# Designing a minibinder against rubrerythrin

The target is a rubrerythrin from Spirochaetota, possibly one domain of the full protein. The site is a mostly helical surface next to its N-terminus, where hydrophobic side chains lie among many acidic ones.

Target sequence: MDFIDVAILMEIEGENFYRDLILKTSNAGLKSILTMLADDEVKHRILFEKMKKSEKIEITISQTGIKAIEIFKEENKNDFIKSINQIQVYESVLKLEKESIDLYTAEVNKANNATQKEVIISIINEEKKHYELIEYIIDLVSKPQRWVEHAEFTIKEEY

Starting binder, 63 residues: MALTDEELYELMRRVWREARPEGSIAAFLRWLFRNGVTPTSEEELRAAVERYRREVRRERRRR

This is the structural model for those sequences.
Amino acid sequence: MDFIDVAILMEIEGENFYRDLILKTSNAGLKSILTMLADDEVKHRILFEKMKKSEKIEITISQTGIKAIEIFKEENKNDFIKSINQIQVYESVLKLEKESIDLYTAEVNKANNATQKEVIISIINEEKKHYELIEYIIDLVSKPQRWVEHAEFTIKEEY
Amino acid sequence: MALTDEELYELMRRVWREARPEGSIAAFLRWLFRNGVTPTSEEELRAAVERYRREVRRERRRR
């Protein structure tokens, strides 16, 4: 398989993990976060499909990290943490996010043109934010005292 | 003749649920890329999964 074919399948797997978690999640805030994560994976799949077809691409910045912070600020800590179940699925998707980051980072400089390179970099940055967000959720199961300390799990925009 | 990306993914999910091979679908996808393997049928996919499982087991024994 070539890189773009593998990338499409990795994004499908990512969406599938998030949709499975959504089905088993009762807390509205956590469900909203998982839905945004699933929708980001669909966006990434579509971007890779467009690269495969040499179609015009418009890059949009995901708001998942920013919106997740707002949800954490408004959520009841105890209710949110108690709603975290299926931790093994969260751990599997964390591993998937790392695998995607590693693969895409290794291949980005082999992109056919500058536009494809920019798209792949944008996807890598969003997957890193996904990784941090999922890592934070997993951490809350064993370390609930970190609730406020991890509210800024997005990569800082001060570049 | 070739499977679509959705068809191939759904076969991988089914194989993982049935056989419960070691590792993850993501690790297997990277392995397919690294080895230049493109399964085009369920038979080829199952053969590729079996080859992947043997290689993972061999790597663990060398540790």
């Amino acid at each position: 398989m070539d890189f773009i074919d593998v990338a499409i399948l990795m994004e499908i797997e990512g969406e599938n993990f998030y949709r499975d978690l959504i089905l088993k999640t009762s807390n509205a805030g956590l469900k909203s976060i998982l839905t945004m994560l699933a929708d980001d994976e669909v966006k990434h799949r579509i971007l890779f499909e467009k690269m495969k077809k040499s179609e015009k691409i418009e890059i949009t910045i995901s708001q998942t990290g920013i919106k997740a912070i707002e949800i954490f600020k408004e959520e009841n800590k105890n209710d949110f943490i108690k709603s975290i179940n299926q931790i093994q699925v969260y751990e599997s998707v964390l591993k998937l996010e790392k695998e995607s980051i590693d693969l895409y980072t290794a291949e980005v400089n082999k992109a056919n043109n500058a536009t494809q390179k920019e798209v792949i970099i944008s996807i890598i940055n969003e997957e890193k934010k996904h990784y941090e967000l999922i890592e934070y959720i997993i951490d809350l199961v064993s370390k609930p005292q970190r609730w406020v300390e991890h509210a800024e799990f997005t990569i800082k925009e001060e570049y | 003749m070739a499977l679509t990306d959705e068809e191939l993914y759904e076969l991988m999910r089914r194989v993982w649920r049935e056989a419960r091979p070691e590792g993850s679908i993501a690790a297997f996808l990277r392995w397919l890329f690294r080895n230049g393997v493109t399964p085009t049928s369920e038979e080829e996919l199952r053969a590729a999964v079996e080859r992947y499982r043997r290689e993972v087991r061999r790597e663990r024994r060398r540790r």

All structures and binding outcomes here are computed, and none is measured in the lab. Each mutant is made from and compared with the parent, the best design so far. Replacements always refer to the binder.

## The aromatic contacts and their neighbors

What is the expected effect of L8F+Y9W+R13K+T38V? Binding is likely much impaired, and the mutant cannot be placed reliably. In the parent's helix 1, L8 rests on target L9, Y9 hydrogen-bonds to target E13 and N16, and R13 also bonds to N16. Larger rings may crowd this surface, while valine lacks loop residue T38's hydroxyl.

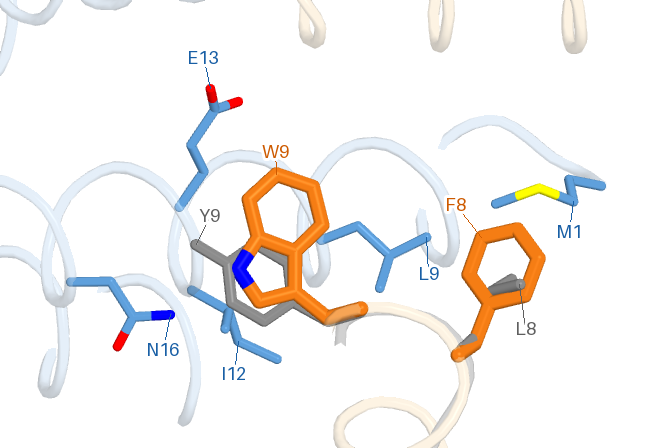
Y9W and L8F near target L9, I12, E13 and N16, with old side chains gray, new ones orange and target residues blue. In every panel, a dashed line is a polar contact in that particular model; the text counts only contacts that most of the models share.

Is the binder worse after Y9G+S24R+I25M? Yes, it is predicted to bind far worse. Glycine gives up Y9's hydrogen bonds and packing against target I12, E13 and N16. M25 still meets target E13 and R24 reaches target K95, but binder E6 loses its salt bridge to target R45.

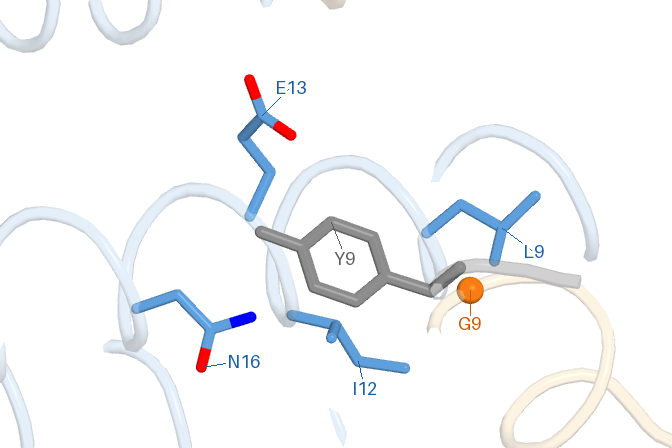
Y9G beside target I12, E13 and N16.

Would L32Y+F33Y hurt binding? Yes, it is predicted to hurt badly, leaving no dependable pose. In the parent's helix 2, L32 leans on target M1, and F33 lies against target D2, F3, V6, L103 and E107. Both replacements add polarity, but their effects cannot be separated.

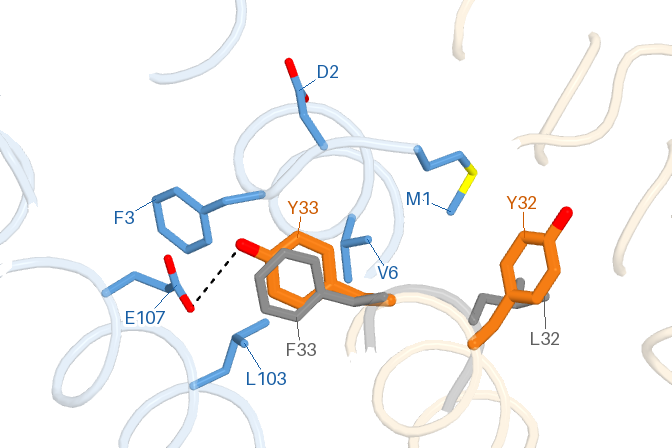
F33Y and L32Y near target M1, F3, V6 and E107.

How should R13Q+S24N+L32S compare with the parent? Binding is likely impaired. The shorter Q13 and S32 only graze target N16 and M1, respectively, and the salt bridge to target R45 disappears. Loop position 24 stays out of contact, so those losses are the likelier cause.

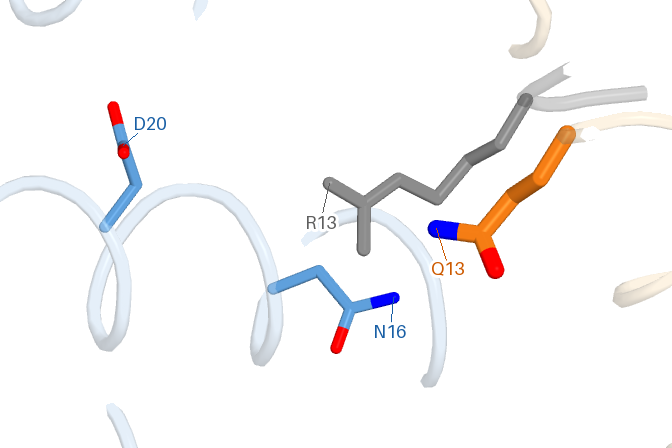
R13Q beside target N16 and D20.

Does D5P+E6D+A27G+F33Y make a worse binder? Yes, far worse by prediction, with its placement uncertain. Proline and glycine can destabilize helices, and here they enter helices 1 and 2. That could outweigh any change in the contacts of position 6 with target R45 or position 33 with target F3.

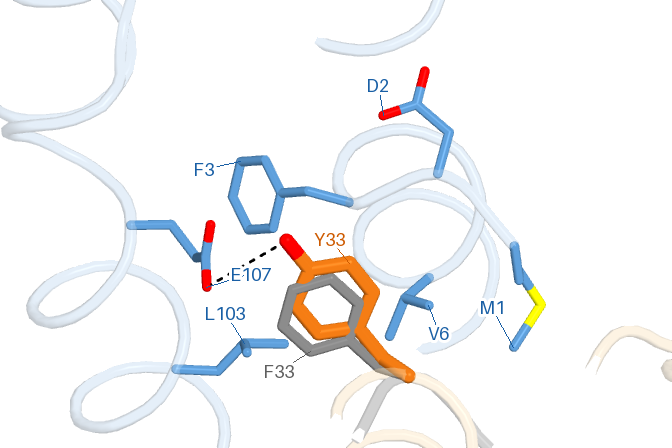
F33Y among target F3, V6, L103 and E107.

## Helix 2 and the flanking charges

Would E6S+S24K+L29V hurt? Yes, a large loss is expected, and no reliable complex emerges. Serine cannot form E6's salt bridge to target R45, and valine may be too short to match L29's packing on target L9 and M10.

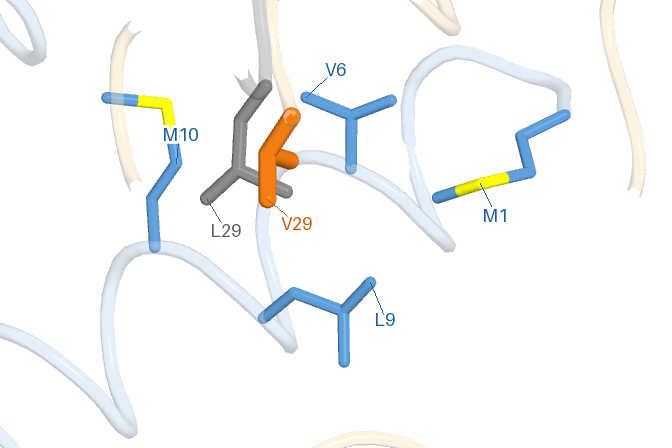
L29V beside target V6, L9 and M10.

What outcome is expected for E6D+L29I+Y52F? Binding is likely improved, and this mutant becomes the parent. D6 keeps the salt bridge to target R45, while I29 adds target V6 to the contacts with L9 and M10. F52, in helix 3, makes no steady contact. Isoleucine's fit is a plausible cause, though it is not tested alone.

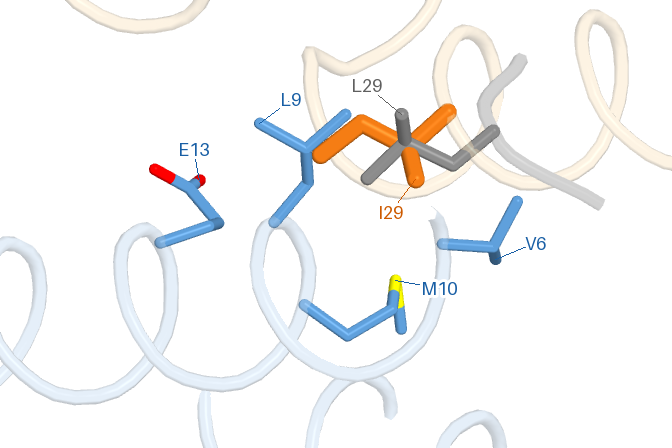
L29I beside target V6, L9 and M10.

Is the binder worse with D6E+Y9F+I29V+F33Y? Yes, predicted binding falls sharply and the pose is unresolved. Phenylalanine lacks the hydroxyl for Y9's bond to target E13, and valine trims the side chain resting on target V6, L9 and M10. Even conservative replacements may add up.

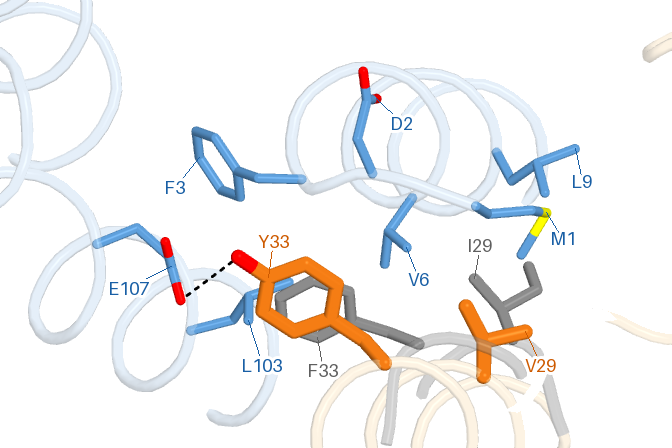
F33Y and I29V near target F3, V6, L9 and L103.

Would D5E+M12F+R13D+V37Q weaken binding? Yes, it is expected to weaken greatly, with no trustworthy placement. The parent's R13 now forms a salt bridge with target D20, which aspartate would probably repel. E5 keeps a negative charge near target D5, and Q37 alters the loop whose backbone bonds to target M1.

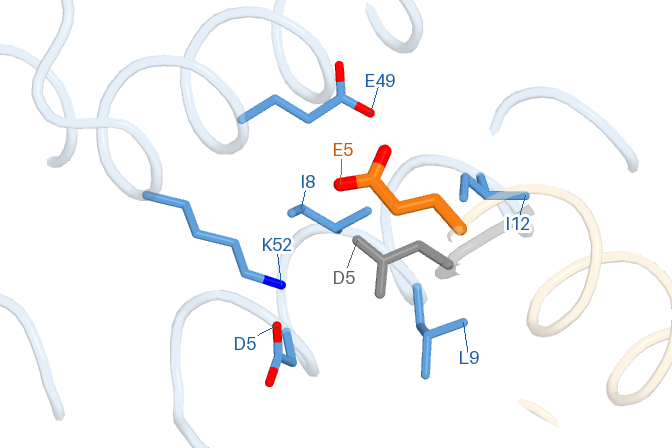
D5E near target D5, I8 and K52.

What is the forecast for A26F+F33W? Binding is likely much impaired. F26 extends alanine's contact with target M10 to L96 and E99, and W33 touches the same residues as F33. However, binder L8 loses its packing on target M1, so the larger rings may shift the binder.

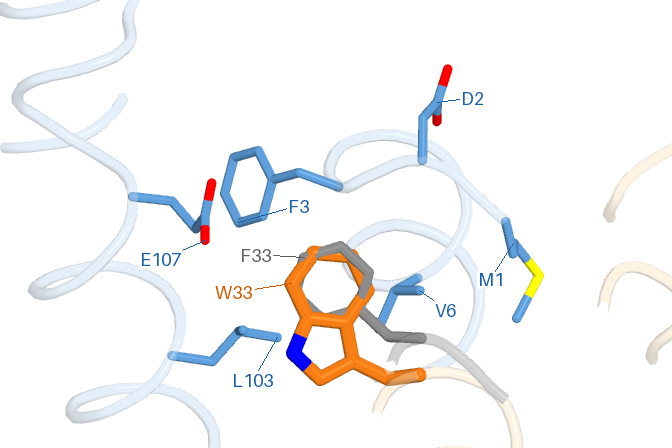
F33W among target F3, V6, L103 and E107.

## The start of helix 1 and the start of helix 2

Does D5G+L8I+I25F leave the binder worse? Yes, it is predicted to be far worse and cannot be positioned with confidence. Glycine removes D5's packing on target I8 and salt bridge to target K52. The other replacements reshape side chains that touch target M1 and E13.

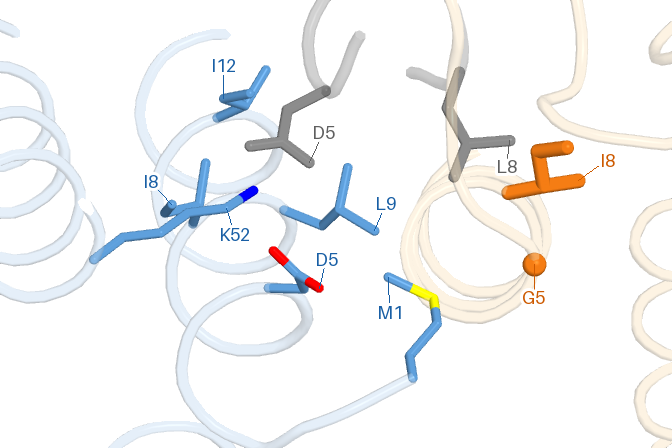
D5G and L8I near target M1, I8 and K52, with the mutant laid onto the earlier design's pose.

Would L8I+Y9R+I25L+A26R hurt? Yes, a severe loss is predicted, without a settled pose. Arginine might seem suited to this acidic surface, but it replaces Y9's ring on target I12 and puts a long, charged chain where A26 meets hydrophobic target M10.

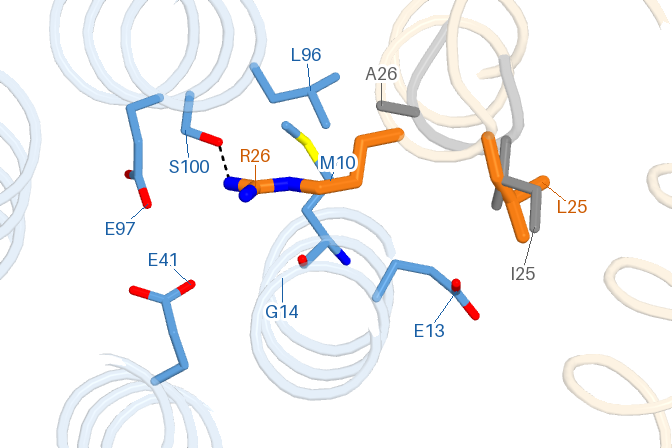
A26R and I25L near target M10, E13 and L96.

How is D5L+T38S expected to fare? Binding is likely improved, and both replacements pass into the new parent. L5 gives up the salt bridge to target K52, but removes a like charge beside target D5 and packs against target D5, I8 and L9. S38 keeps the hydrogen bond to the backbone of target M1. Trading repulsion for hydrophobic contact probably helps.

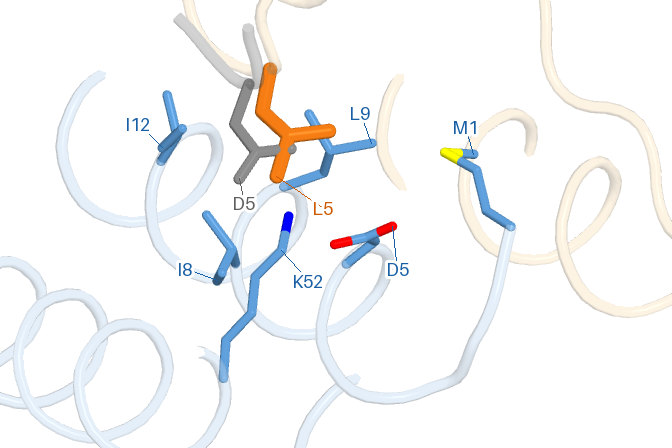
D5L among target D5, I8, L9 and K52.

Is L8R+I25A+R30N a worse binder? Yes, it is expected to be much worse, and its pose is in doubt. Asparagine cannot keep R30's salt bridge to target E99, and alanine shortens the side chain touching target E13. R8 also brings charge near hydrophobic target M1 and L9.

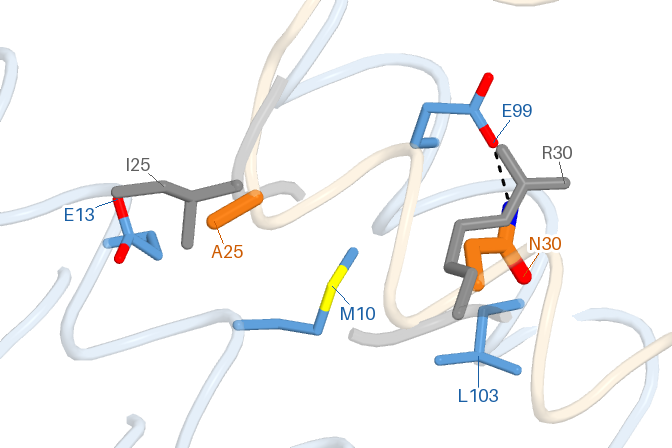
R30N and I25A near target M10, E13 and E99.

## The patch around target F3 and E107

Would A27S+F33Y hurt binding? Yes, it is predicted to hurt greatly, leaving the complex ill defined. The parent's A27 only brushes target E99, whereas F33 is broadly engaged. Each gains a hydroxyl, and either could be responsible.

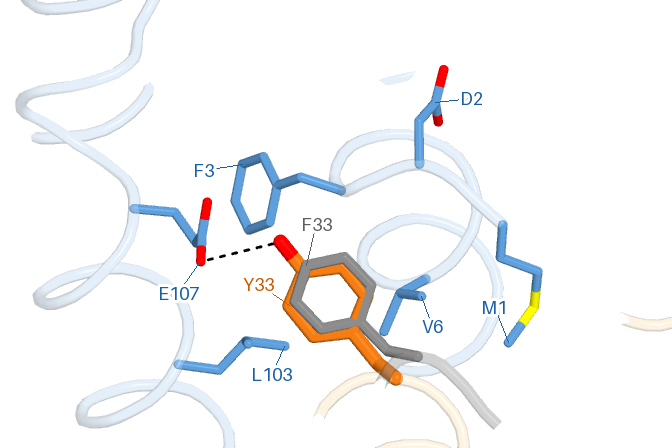
F33Y near target F3, V6, L103 and E107.

What is the expected result of M1Q+F33Y? Binding is likely much impaired, again with no reliable pose. Binder M1 has no steady target contact, which casts suspicion on the tyrosine without proving it responsible.

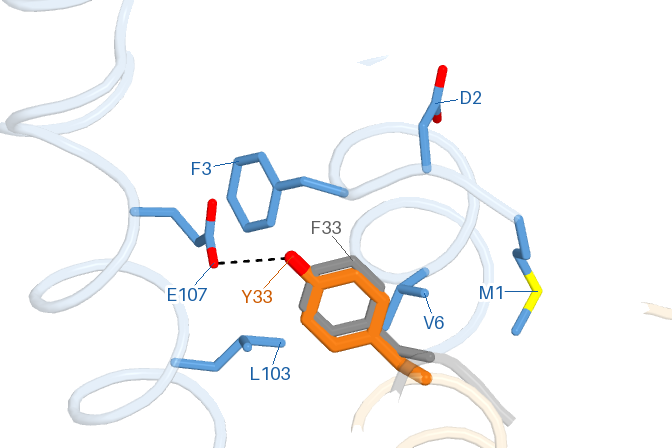
F33Y beside target D2, F3 and E107.

Is the binder worse after E10R+F33Y+R53D+R63Q? No, it is predicted to bind better, and it becomes the parent. Y33 keeps all of F33's packing and adds a hydrogen bond to target E107, although binder R13 stops packing on target N16. The other three replacements make no steady target contact. Every earlier mutant with Y33 fares badly in prediction, so the gain seems to depend on the combination, in a way the contacts do not explain.

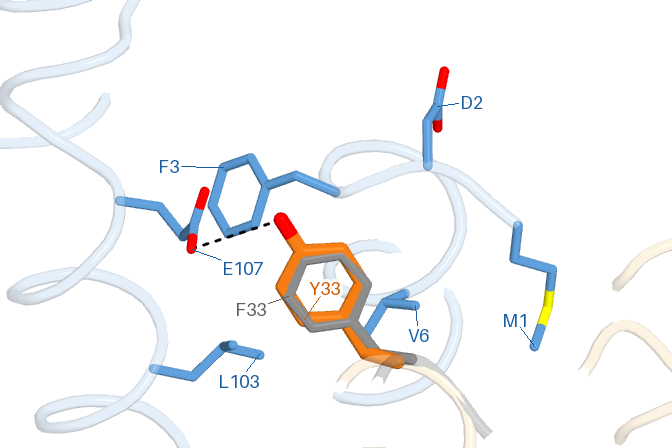
F33Y against target F3, V6, L103 and E107.

## The surface around target E13

Would Y9L+R30K hurt? Yes, a large drop is predicted, and the binder's position becomes uncertain. R30 only skims target E99, D102 and L103 in this parent. Y9 seems the greater loss, since leucine offers neither its ring nor its hydrogen bond to target E13.

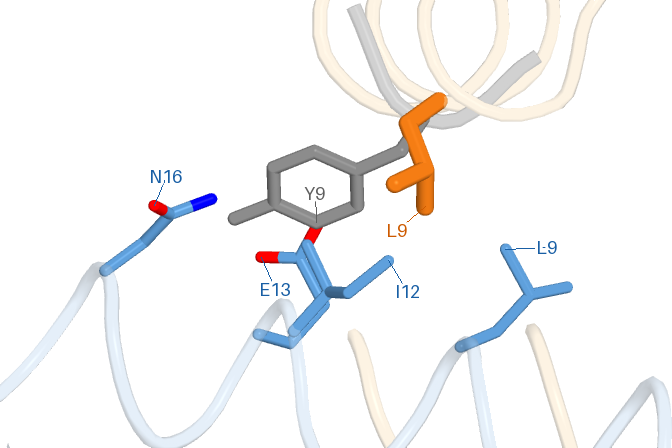
Y9L beside target I12, E13 and N16.

How should Y9N+I25R compare with the parent? Binding is likely much impaired. R25 gains a salt bridge to target E13, but N9 packs only on target L9, abandoning I12, E13 and N16. Binder L8 also loses its packing on target M1, and R13 its bridge to target D20. One new charge pair apparently cannot compensate.

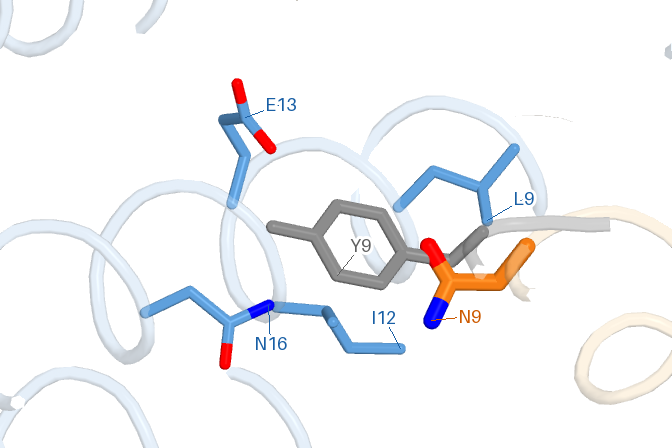
Y9N beside target L9, I12, E13 and N16.

## The whole interface

The best design carries D5L+E6D+E10R+L29I+F33Y+T38S+Y52F+R53D+R63Q. It is predicted to bind far better than the starting binder, with a confidently modelled interface.

Final sequence: MALTLDELYRLMRRVWREARPEGSIAAFIRWLYRNGVSPTSEEELRAAVERFDREVRRERRRQ

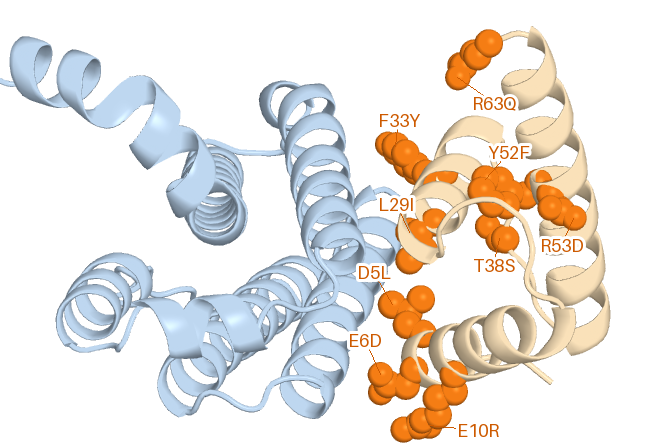
The final complex, with the target pale blue, the binder pale orange and side chains that differ from the start as orange spheres.

Because replacements always come in groups, preferences at single positions are inferences. The predictions favor hydrophobic cover for the target's N-terminal stretch: binder L5 on target I8 and L9, I29 on target V6, L9 and M10, and L8 and L32 on target M1. They also favor a small A26 against target M10 and an aliphatic I25 beside target E13.

Two aromatic positions carry much of the modelled interface. Binder Y9 spans target I12, E13 and N16, and every mutant replacing it is predicted to bind far worse. Position 33 covers target F3, V6 and L103, where phenylalanine serves and tyrosine is favored only alongside E10R+R53D+R63Q. Polar support comes from binder R13 paired with target D20 and binder S38 bonded to the backbone of target M1.

The predictions argue against an acid at binder position 5 or 13, valine at 29, bulky side chains at 26, and glycine or proline in the contacting helices.